# Substitutions in a minibinder against NAD(P)H dehydrogenase (quinone)

The target was NAD(P)H dehydrogenase (quinone) from Oceanospirillaceae.

Target sequence: MAKALIIYAHPAHQRSQANQTLLDTIAGIADVTVHDLYEEYPNFHIDVEREQALLLEHDIIVFQHPVYWYSAPALLREWQDLVLVYGFAYGRSSQKLVGKVFWPVLTAGASQSSYSEEGINRHTLADFFIAYPQIAHLCGMRYEKPCEIFSSRQQTQAAIQDVANGYRDKLIELLAGMTHG

Starting binder: SQLDDYLDRLQRRIARYKKSGDPEERRLGRILERAYDEGSAESIGAVADAARSVKSKHQRNVLAFYALVLAAR

Structure prediction before any mutation:
């Protein structure tokens, strides 16, 4: 049975209605584990063996986080540096993540139009996150096209709920696609 | 504020610990909750005492951190 691990990284969870709604909407799915990095490691002291064990136990790895300074929040970057090491995530003798799905789910405060050549950010969100498909490639994971939520603080609750329902439906679809029956 | 963020994470941990099937986590949840609610030197000291007694390095680090957070409140 396929399992999904949501590596959720938000330093101020209580202030993100969008991310709360996303997590609330998937909470009932039995094969989904929500792993809240900032709640688990409030002091940035990551238990690397524990994190690697979680990765081994799951087939779909989701990075759910806000876009901060065109990147991931600090703790998720630290997690990548410490957990996705040579000899575990990549390397000649051991690639423990081969065949898993990697799916980013990104919330951005700014509009989609701001993330364009003509917008204030001059580049698409995909441009700023070009490293994610490369990380998936290096680790032998299948890269799933990111879920990108723009203008996250300016959408109505109904609009956010519609996005969250799509998130839930896609996650269920990914889980079904991994199950080989 | 950053302190508000830390306190939110602590409250969510307390809620999770109190529902845990692990009796040790339930015990730690009650110690943390008392310190959160009372804020007294005695109750915060109990968190620090728990940090010194738990076997898990991860739990020790978290408890020690929250003792400092609560003391700084």
């Amino acid at each position: 049975m396929a399992k999904a691990l949501i590596i959720y990284a938000h330093p101020a969870h209580q202030r993100s209605q969008a991310n709360q709604t996303l997590l609330d909407t998937i909470a009932g799915i039995a094969d989904v584990t929500v792993h809240d990095l900032y709640e688990e490691y409030p002091n940035f002291h990551i238990d690397v063996e524990r994190e690697q064990a979680l990765l081994l136990e799951h087939d779909i790895i989701v990075f759910q986080h806000p876009v901060y300074w065109y990147s991931a929040p600090a703790l998720l970057r630290e997690w990548q540096d410490l957990v996705l090491v040579y000899g575990f995530a990549y390397g000649r003798s051991s690639q423990k993540l081969v065949g898993k799905v990697f799916w980013p789910v990104l919330t951005a405060g700014a509009s989609q139009s701001s993330y364009s050549e003509e917008g204030i950010n001059r580049h698409t969100l995909a441009d700023f996150f070009i490293a994610y498909p490369q990380i998936a490639h290096l680790c032998g994971m299948r890269y799933e096209k990111p879920c990108e939520i723009f203008s996250s603080r300016q959408q109505t609750q109904a609009a956010i709920q519609d996005v969250a329902n799509g998130y839930r439906d896609k996650l269920i679809e990914l889980l079904a696609g991994m199950t080989h029956g | 504020s950053q302190l508000d963020d830390y306190l939110d994470r602590l409250q969510r941990r307390i809620a999770r610990y109190k529902k845990s099937g692990d009796p040790e986590e339930r015990r730690l949840g009650r110690i943390l909750e008392r310190a959160y609610d009372e804020g007294s030197a005695e109750s915060i000291g109990a968190v620090a005492d728990a940090a010194r007694s738990v076997k898990s390095k991860h739990q020790r680090n978290v408890l020690a951190f929250y003792a400092l957070v609560l003391a700084a409140r």

Every structure and binding effect described here was computed rather than measured.

## Variant 1

The substitutions were R9N, R16P and H58G. Binder R9 had hydrogen-bonded to the backbone of target P11 and touched Y38 and E39, R16 had formed salt bridges with target E39 and E40, and H58 had contacted target Y41 and the E40 backbone.

Swapping these in was predicted to leave a far weaker binder, so the parent stayed. No reliable pose emerged. Lost salt bridges may have contributed, as may the tendency of proline and glycine to destabilize helices.

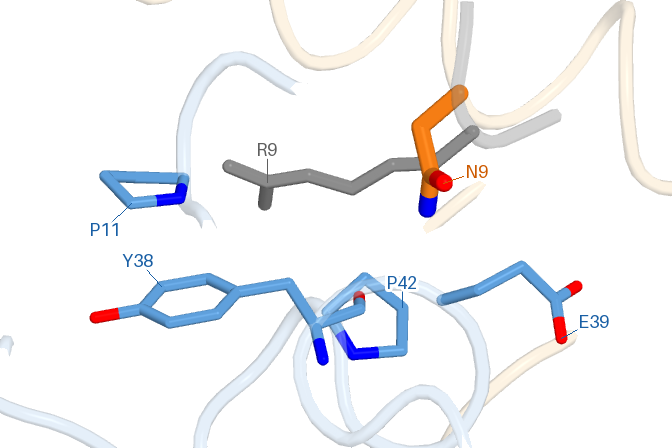
R9N overlaid on the parent's pose near target P11, Y38, E39 and P42, with the old side chain gray, the new one orange and target residues blue. Only one of the repeated predictions is pictured each time, with dashes for its possible hydrogen bonds; the discussion ignores those that don't recur across predictions.

## Variant 2

S1R, Q2R and D4R changed the binder's N-terminus, where S1 had grazed target R15, D4 had grazed target Q14, and Q2 had lacked a steady partner.

Binding probably deteriorated, and the variant was dropped. None of the new arginines held a contact, while binder D5 lost its hydrogen bond to target Q14. Extra positive charge near target R15 may have been unfavorable.

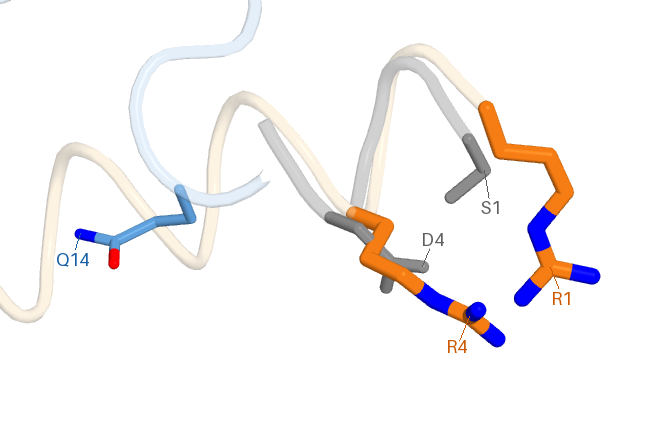
S1R and D4R near target Q14.

## Variant 3

D8N, F65L and Y66E came together. Binder D8 had rested on target Q14, F65 on target P42 and N43, and Y66 on P42.

The substitutions made predicted binding weaker and were discarded. N8 and L65 kept their partners, but E66 left P42, and binder R13 lost its salt bridge to target E39. A new carboxylate may have suited this acidic surface poorly, though its effect was not isolated.

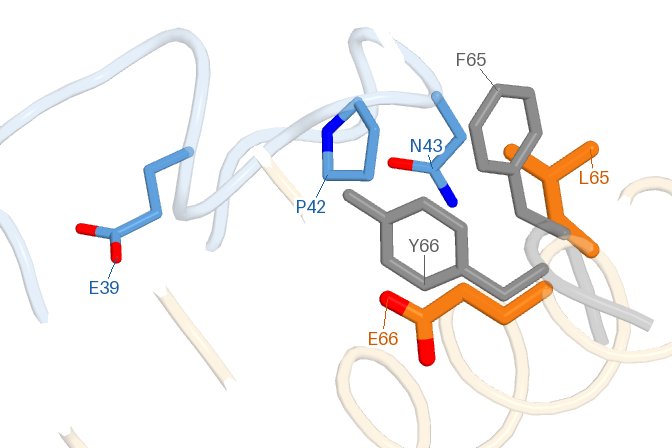
F65L and Y66E beside target E39, P42 and N43.

## Variant 4

This variant carried D5P, D8Y and V62A. Binder D5 had touched target A12, hydrogen-bonded to Q14 and paired with R15. Binder D8 had lain against target Q14, and V62 against target P42.

The result was modelled as a looser binder than the parent and set aside. Y8 still met Q14, but P5 had no stable contact and A62 only brushed target E40 and P42. Losing both a charge pair and hydrophobic bulk plausibly hurt.

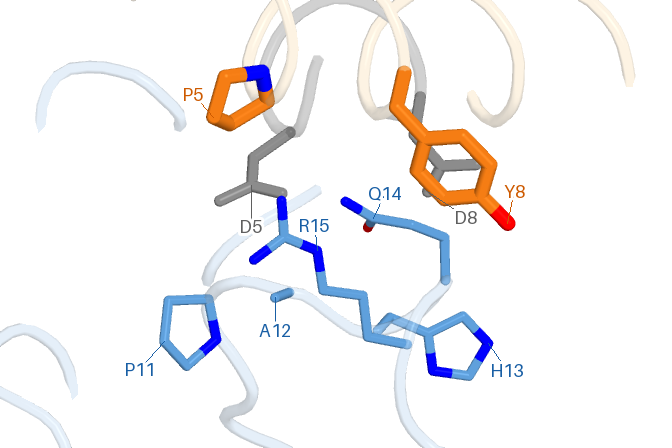
D5P and D8Y along target P11 to R15.

## Variant 5

Next came D4A, R12N and F65S. Binder D4 had grazed target Q14, R12 had touched target H13 and E39 and formed a salt bridge with D36, and F65 had covered target P42 and N43.

Together they greatly weakened computed binding, and the parent stood. The binder could not be placed with confidence. Asparagine probably lacked the reach and charge for D36, and serine the surface to cover P42.

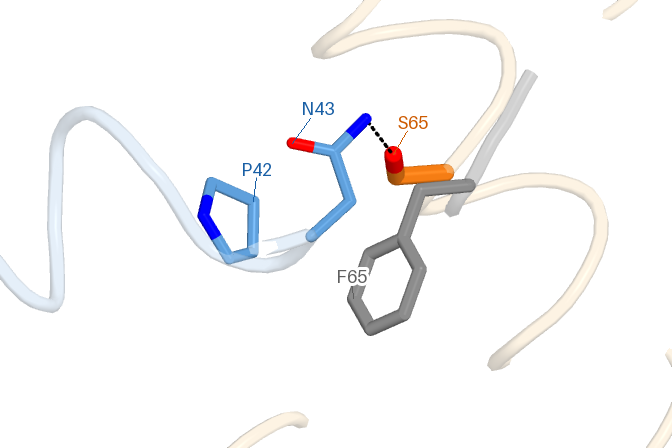
F65S beside target P42 and N43.

## Variant 6

Y66L alone replaced a binder tyrosine that had leaned on target P42.

Swapping in leucine was predicted to leave a much weaker binder, and the parent was retained. L66 made no lasting contact, and the salt bridge to target E39 passed from binder R13 to R12. In this parent, the aromatic ring may have helped seat the binder against the proline.

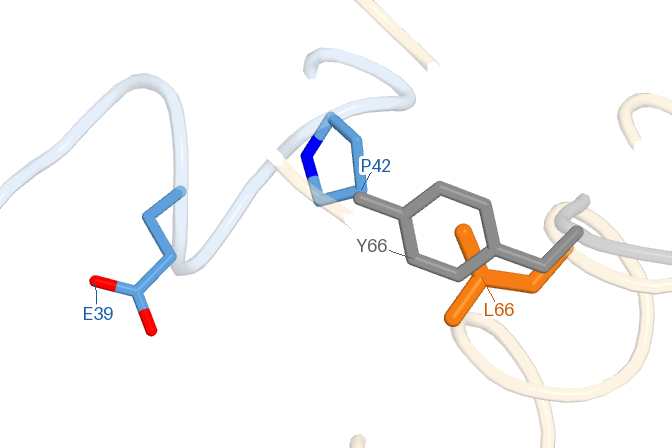
Y66L near target E39 and P42.

## Variant 7

D8H changed only the binder residue lying against target Q14.

Binding probably persisted about unchanged, so the parent stayed. H8 also rested on Q14, while binder R9 and R12 stopped packing against target E39. The Q14 contact apparently did not require a negative charge.

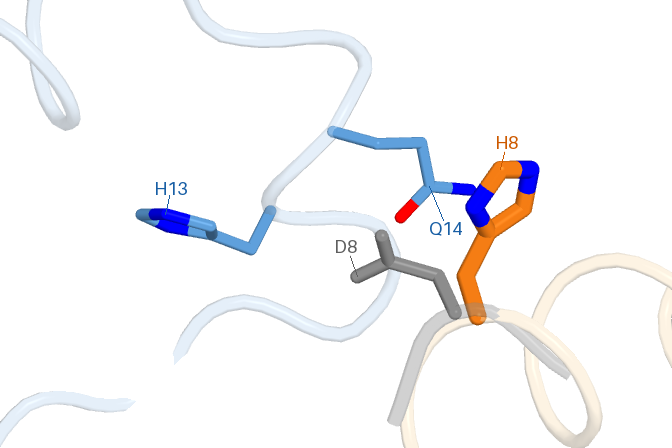
D8H beside target H13 and Q14.

## Variant 8

D8H was combined with K57E and N61S. Binder D8 had touched target Q14, K57 had held no steady contact, and N61 had only skimmed target N43 and H45.

The trio made predicted binding stronger, and this variant became the parent. H8 stayed on Q14 and E57 met H45. S61 hydrogen-bonded to N43 and H45, packed against H45, and also bonded to N43 through its backbone. Since D8H alone had been neutral, the gain likely came from the other pair, perhaps because the small serine fitted closely against this target loop.

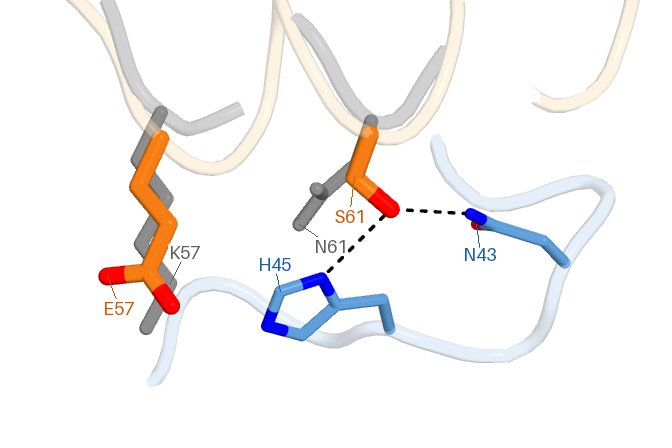
N61S and K57E beside target N43 and H45.

## Variant 9

R9N was tested alone. Binder R9 had hydrogen-bonded to the backbone of target P11 and packed against P11 and Y38.

The result was modelled as a tighter binder than the parent and replaced it. N9 only brushed target P11, Y38 and E39, so the contacts did not explain the gain. In hindsight, R16P or H58G more likely caused the drop in variant 1, although the parents differed.

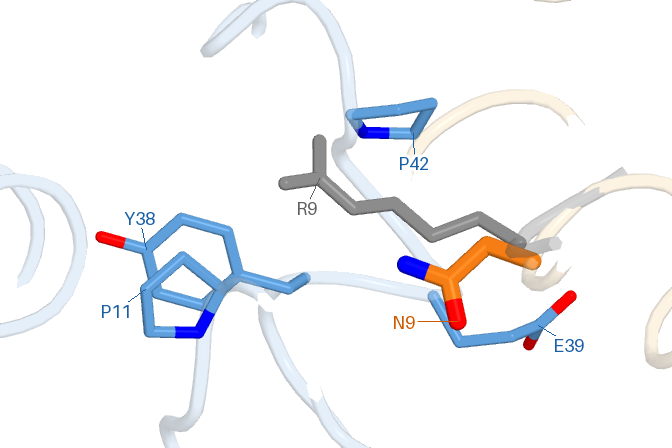
R9N near target P11, Y38, E39 and P42.

## Variant 10

The substitutions were D5F, Y6N and E57W. Binder D5 had touched target A12 and paired with R15, Y6 had grazed target P42, and E57 had rested on target H45.

They sharply weakened predicted binding and were not kept. F5 spread over target A12, Q14 and R15, and W57 over H45 and D47, while N6 lacked a steady partner. The R15 salt bridge vanished, and binder H58 lost its hold on H45 and D47. Added aromatic packing apparently could not repay those losses.

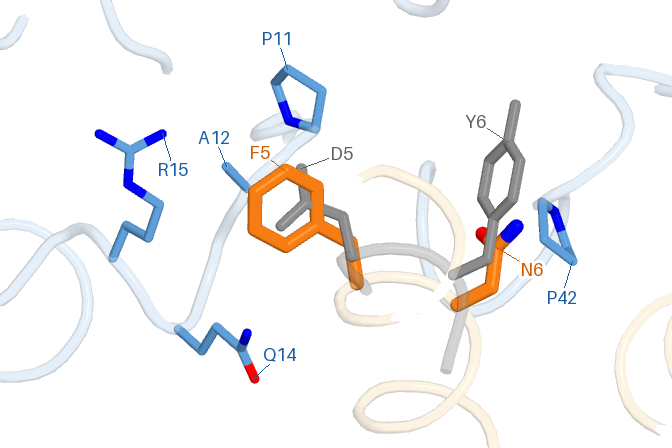
D5F and Y6N near target P11, A12, Q14, R15 and P42.

## Variant 11

This variant carried Y6H, H58Y and Y66L. Binder Y6 had grazed target P42 and Y66 had packed against it, while H58 had hydrogen-bonded to target H45 and touched H45 and D47.

Swapping these in was predicted to leave a stronger binder, which became the parent. Y58 lay across target H45, I46 and D47, whereas H6 and L66 only skimmed P42. Binder N9 gained a hydrogen bond to the target P11 backbone. Y66L alone had been costly in an earlier parent, so broader packing by Y58 may have compensated, though no variant isolated it.

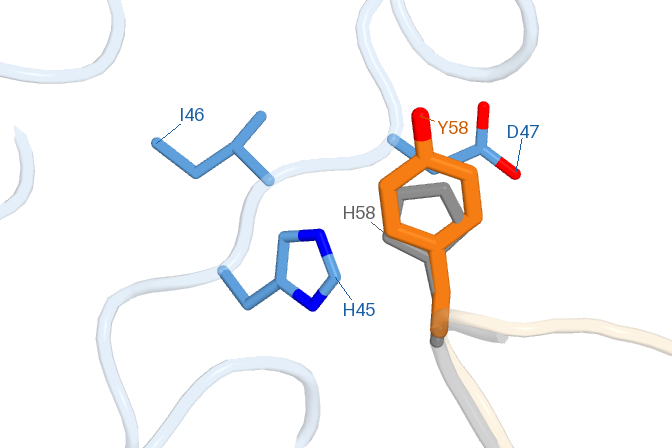
H58Y beside target H45, I46 and D47.

## Variant 12

N9H, E57R and Y58V came together. Binder N9 had bonded to the target P11 backbone, E57 had touched target H45, and Y58 had spanned target H45 to D47.

Binding probably deteriorated severely, and the parent stayed. With no trustworthy pose, the cause was uncertain, but valine was perhaps too short to cover the loop as tyrosine had.

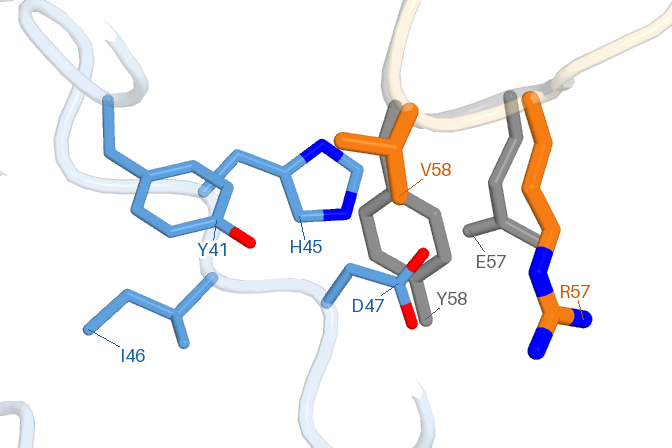
E57R and Y58V overlaid on the parent's pose near target Y41, H45, I46 and D47.

## Variant 13

Next came D5E, F65Y and L66I. Binder D5 had engaged target A12 and R15, F65 had covered target P42 and N43, and L66 had brushed P42.

These substitutions made computed binding far weaker and were discarded. No dependable pose showed why. Each was conservative, but even an extra methylene, a hydroxyl or a shifted branch might have upset a close fit.

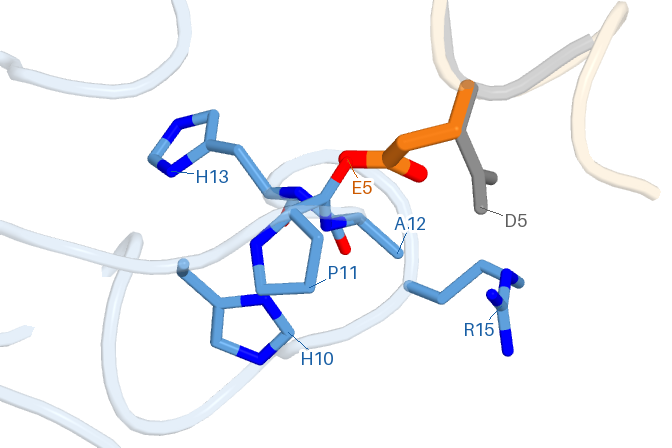
D5E overlaid on the parent's pose near target H10 to H13 and R15.

## Variant 14

The substitutions were H6F, R12K and S61T. Binder H6 had grazed target P42, R12 had touched target H13 and bridged D36 and E39, and S61 had hydrogen-bonded to target N43 and H45.

The result was modelled as a far looser binder than the parent and dropped. Its placement was uncertain. Lysine may have bridged two carboxylates less well than arginine, or threonine's methyl may have crowded the target loop.

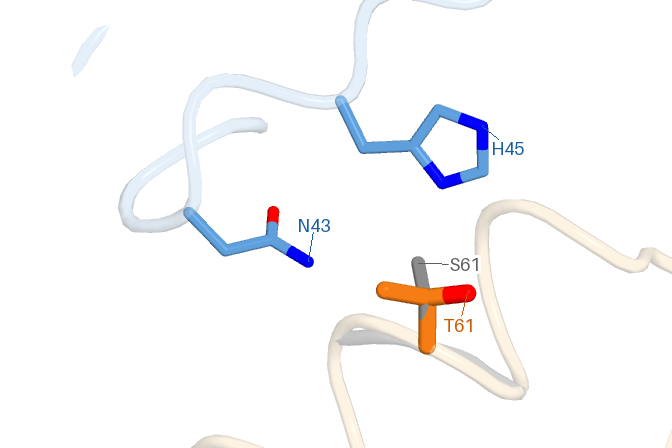
S61T overlaid on the parent's pose near target N43 and H45.

## Variant 15

D5R reversed the charge of the binder residue that had touched target A12 and paired with R15.

It weakened predicted binding, and the parent stood. R5 packed against target P11 and A12, but the salt bridge disappeared, as did binder N9's hydrogen bond to P11. Replacing an attractive pair with like charges was the likely cost.

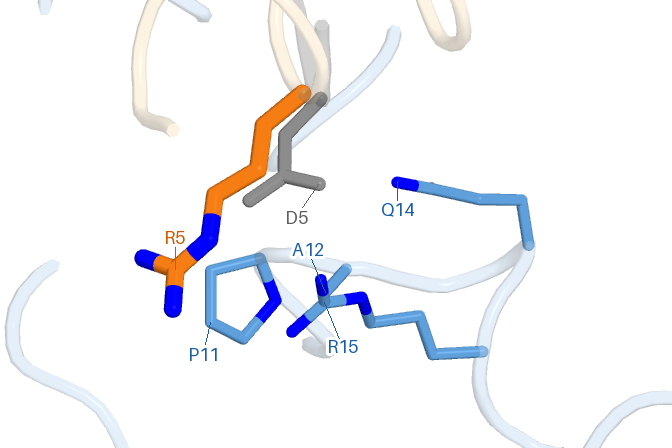
D5R near target P11, A12, Q14 and R15.

## What the target wants from a binder

Variant 11 was the best design, predicted to bind far better than the start. It carried Y6H, D8H, R9N, K57E, H58Y, N61S and Y66L.

Final binder: SQLDDHLHNLQRRIARYKKSGDPEERRLGRILERAYDEGSAESIGAVADAARSVKSEYQRSVLAFLALVLAAR

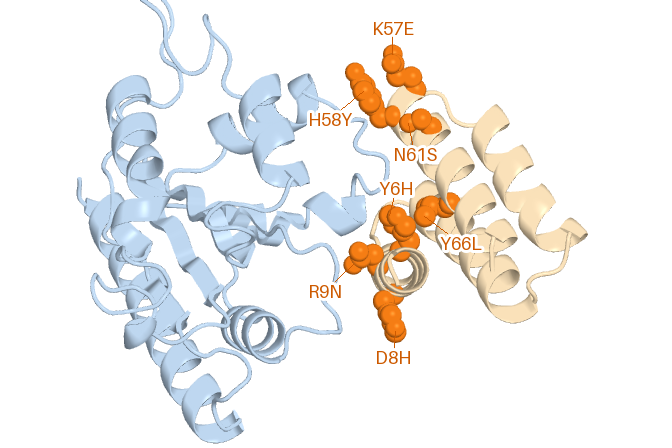
The final complex, with the target pale blue, the binder pale orange and side chains that differ from the start as orange spheres.

On binder helix 1, the predictions favored complementary charges: aspartate at 5 for target R15, and arginines at 12, 13 and 16 for the acidic patch of target D36, E39 and E40, with R13 bonding to backbone. Asparagine was preferred to arginine at 9, beside target P11, while position 8 accepted aspartate or histidine against target Q14.

On binder helix 4, they favored a close fit to the target loop from P42 to D47. That meant valine at 62 and phenylalanine at 65 over P42 and N43, a small hydrogen-bonding serine at 61, glutamate at 57 against H45, and tyrosine at 58 across H45 to D47. These preferences came from grouped substitutions and remained individually tentative.

The predictions argued against positive charge near the binder's N-terminus, and against combinations that put proline or glycine into the interface helices or replaced D5, R12, S61 or F65, even conservatively. Leucine at 66 depended on context, costly alone in the starting binder but tolerated in the final one.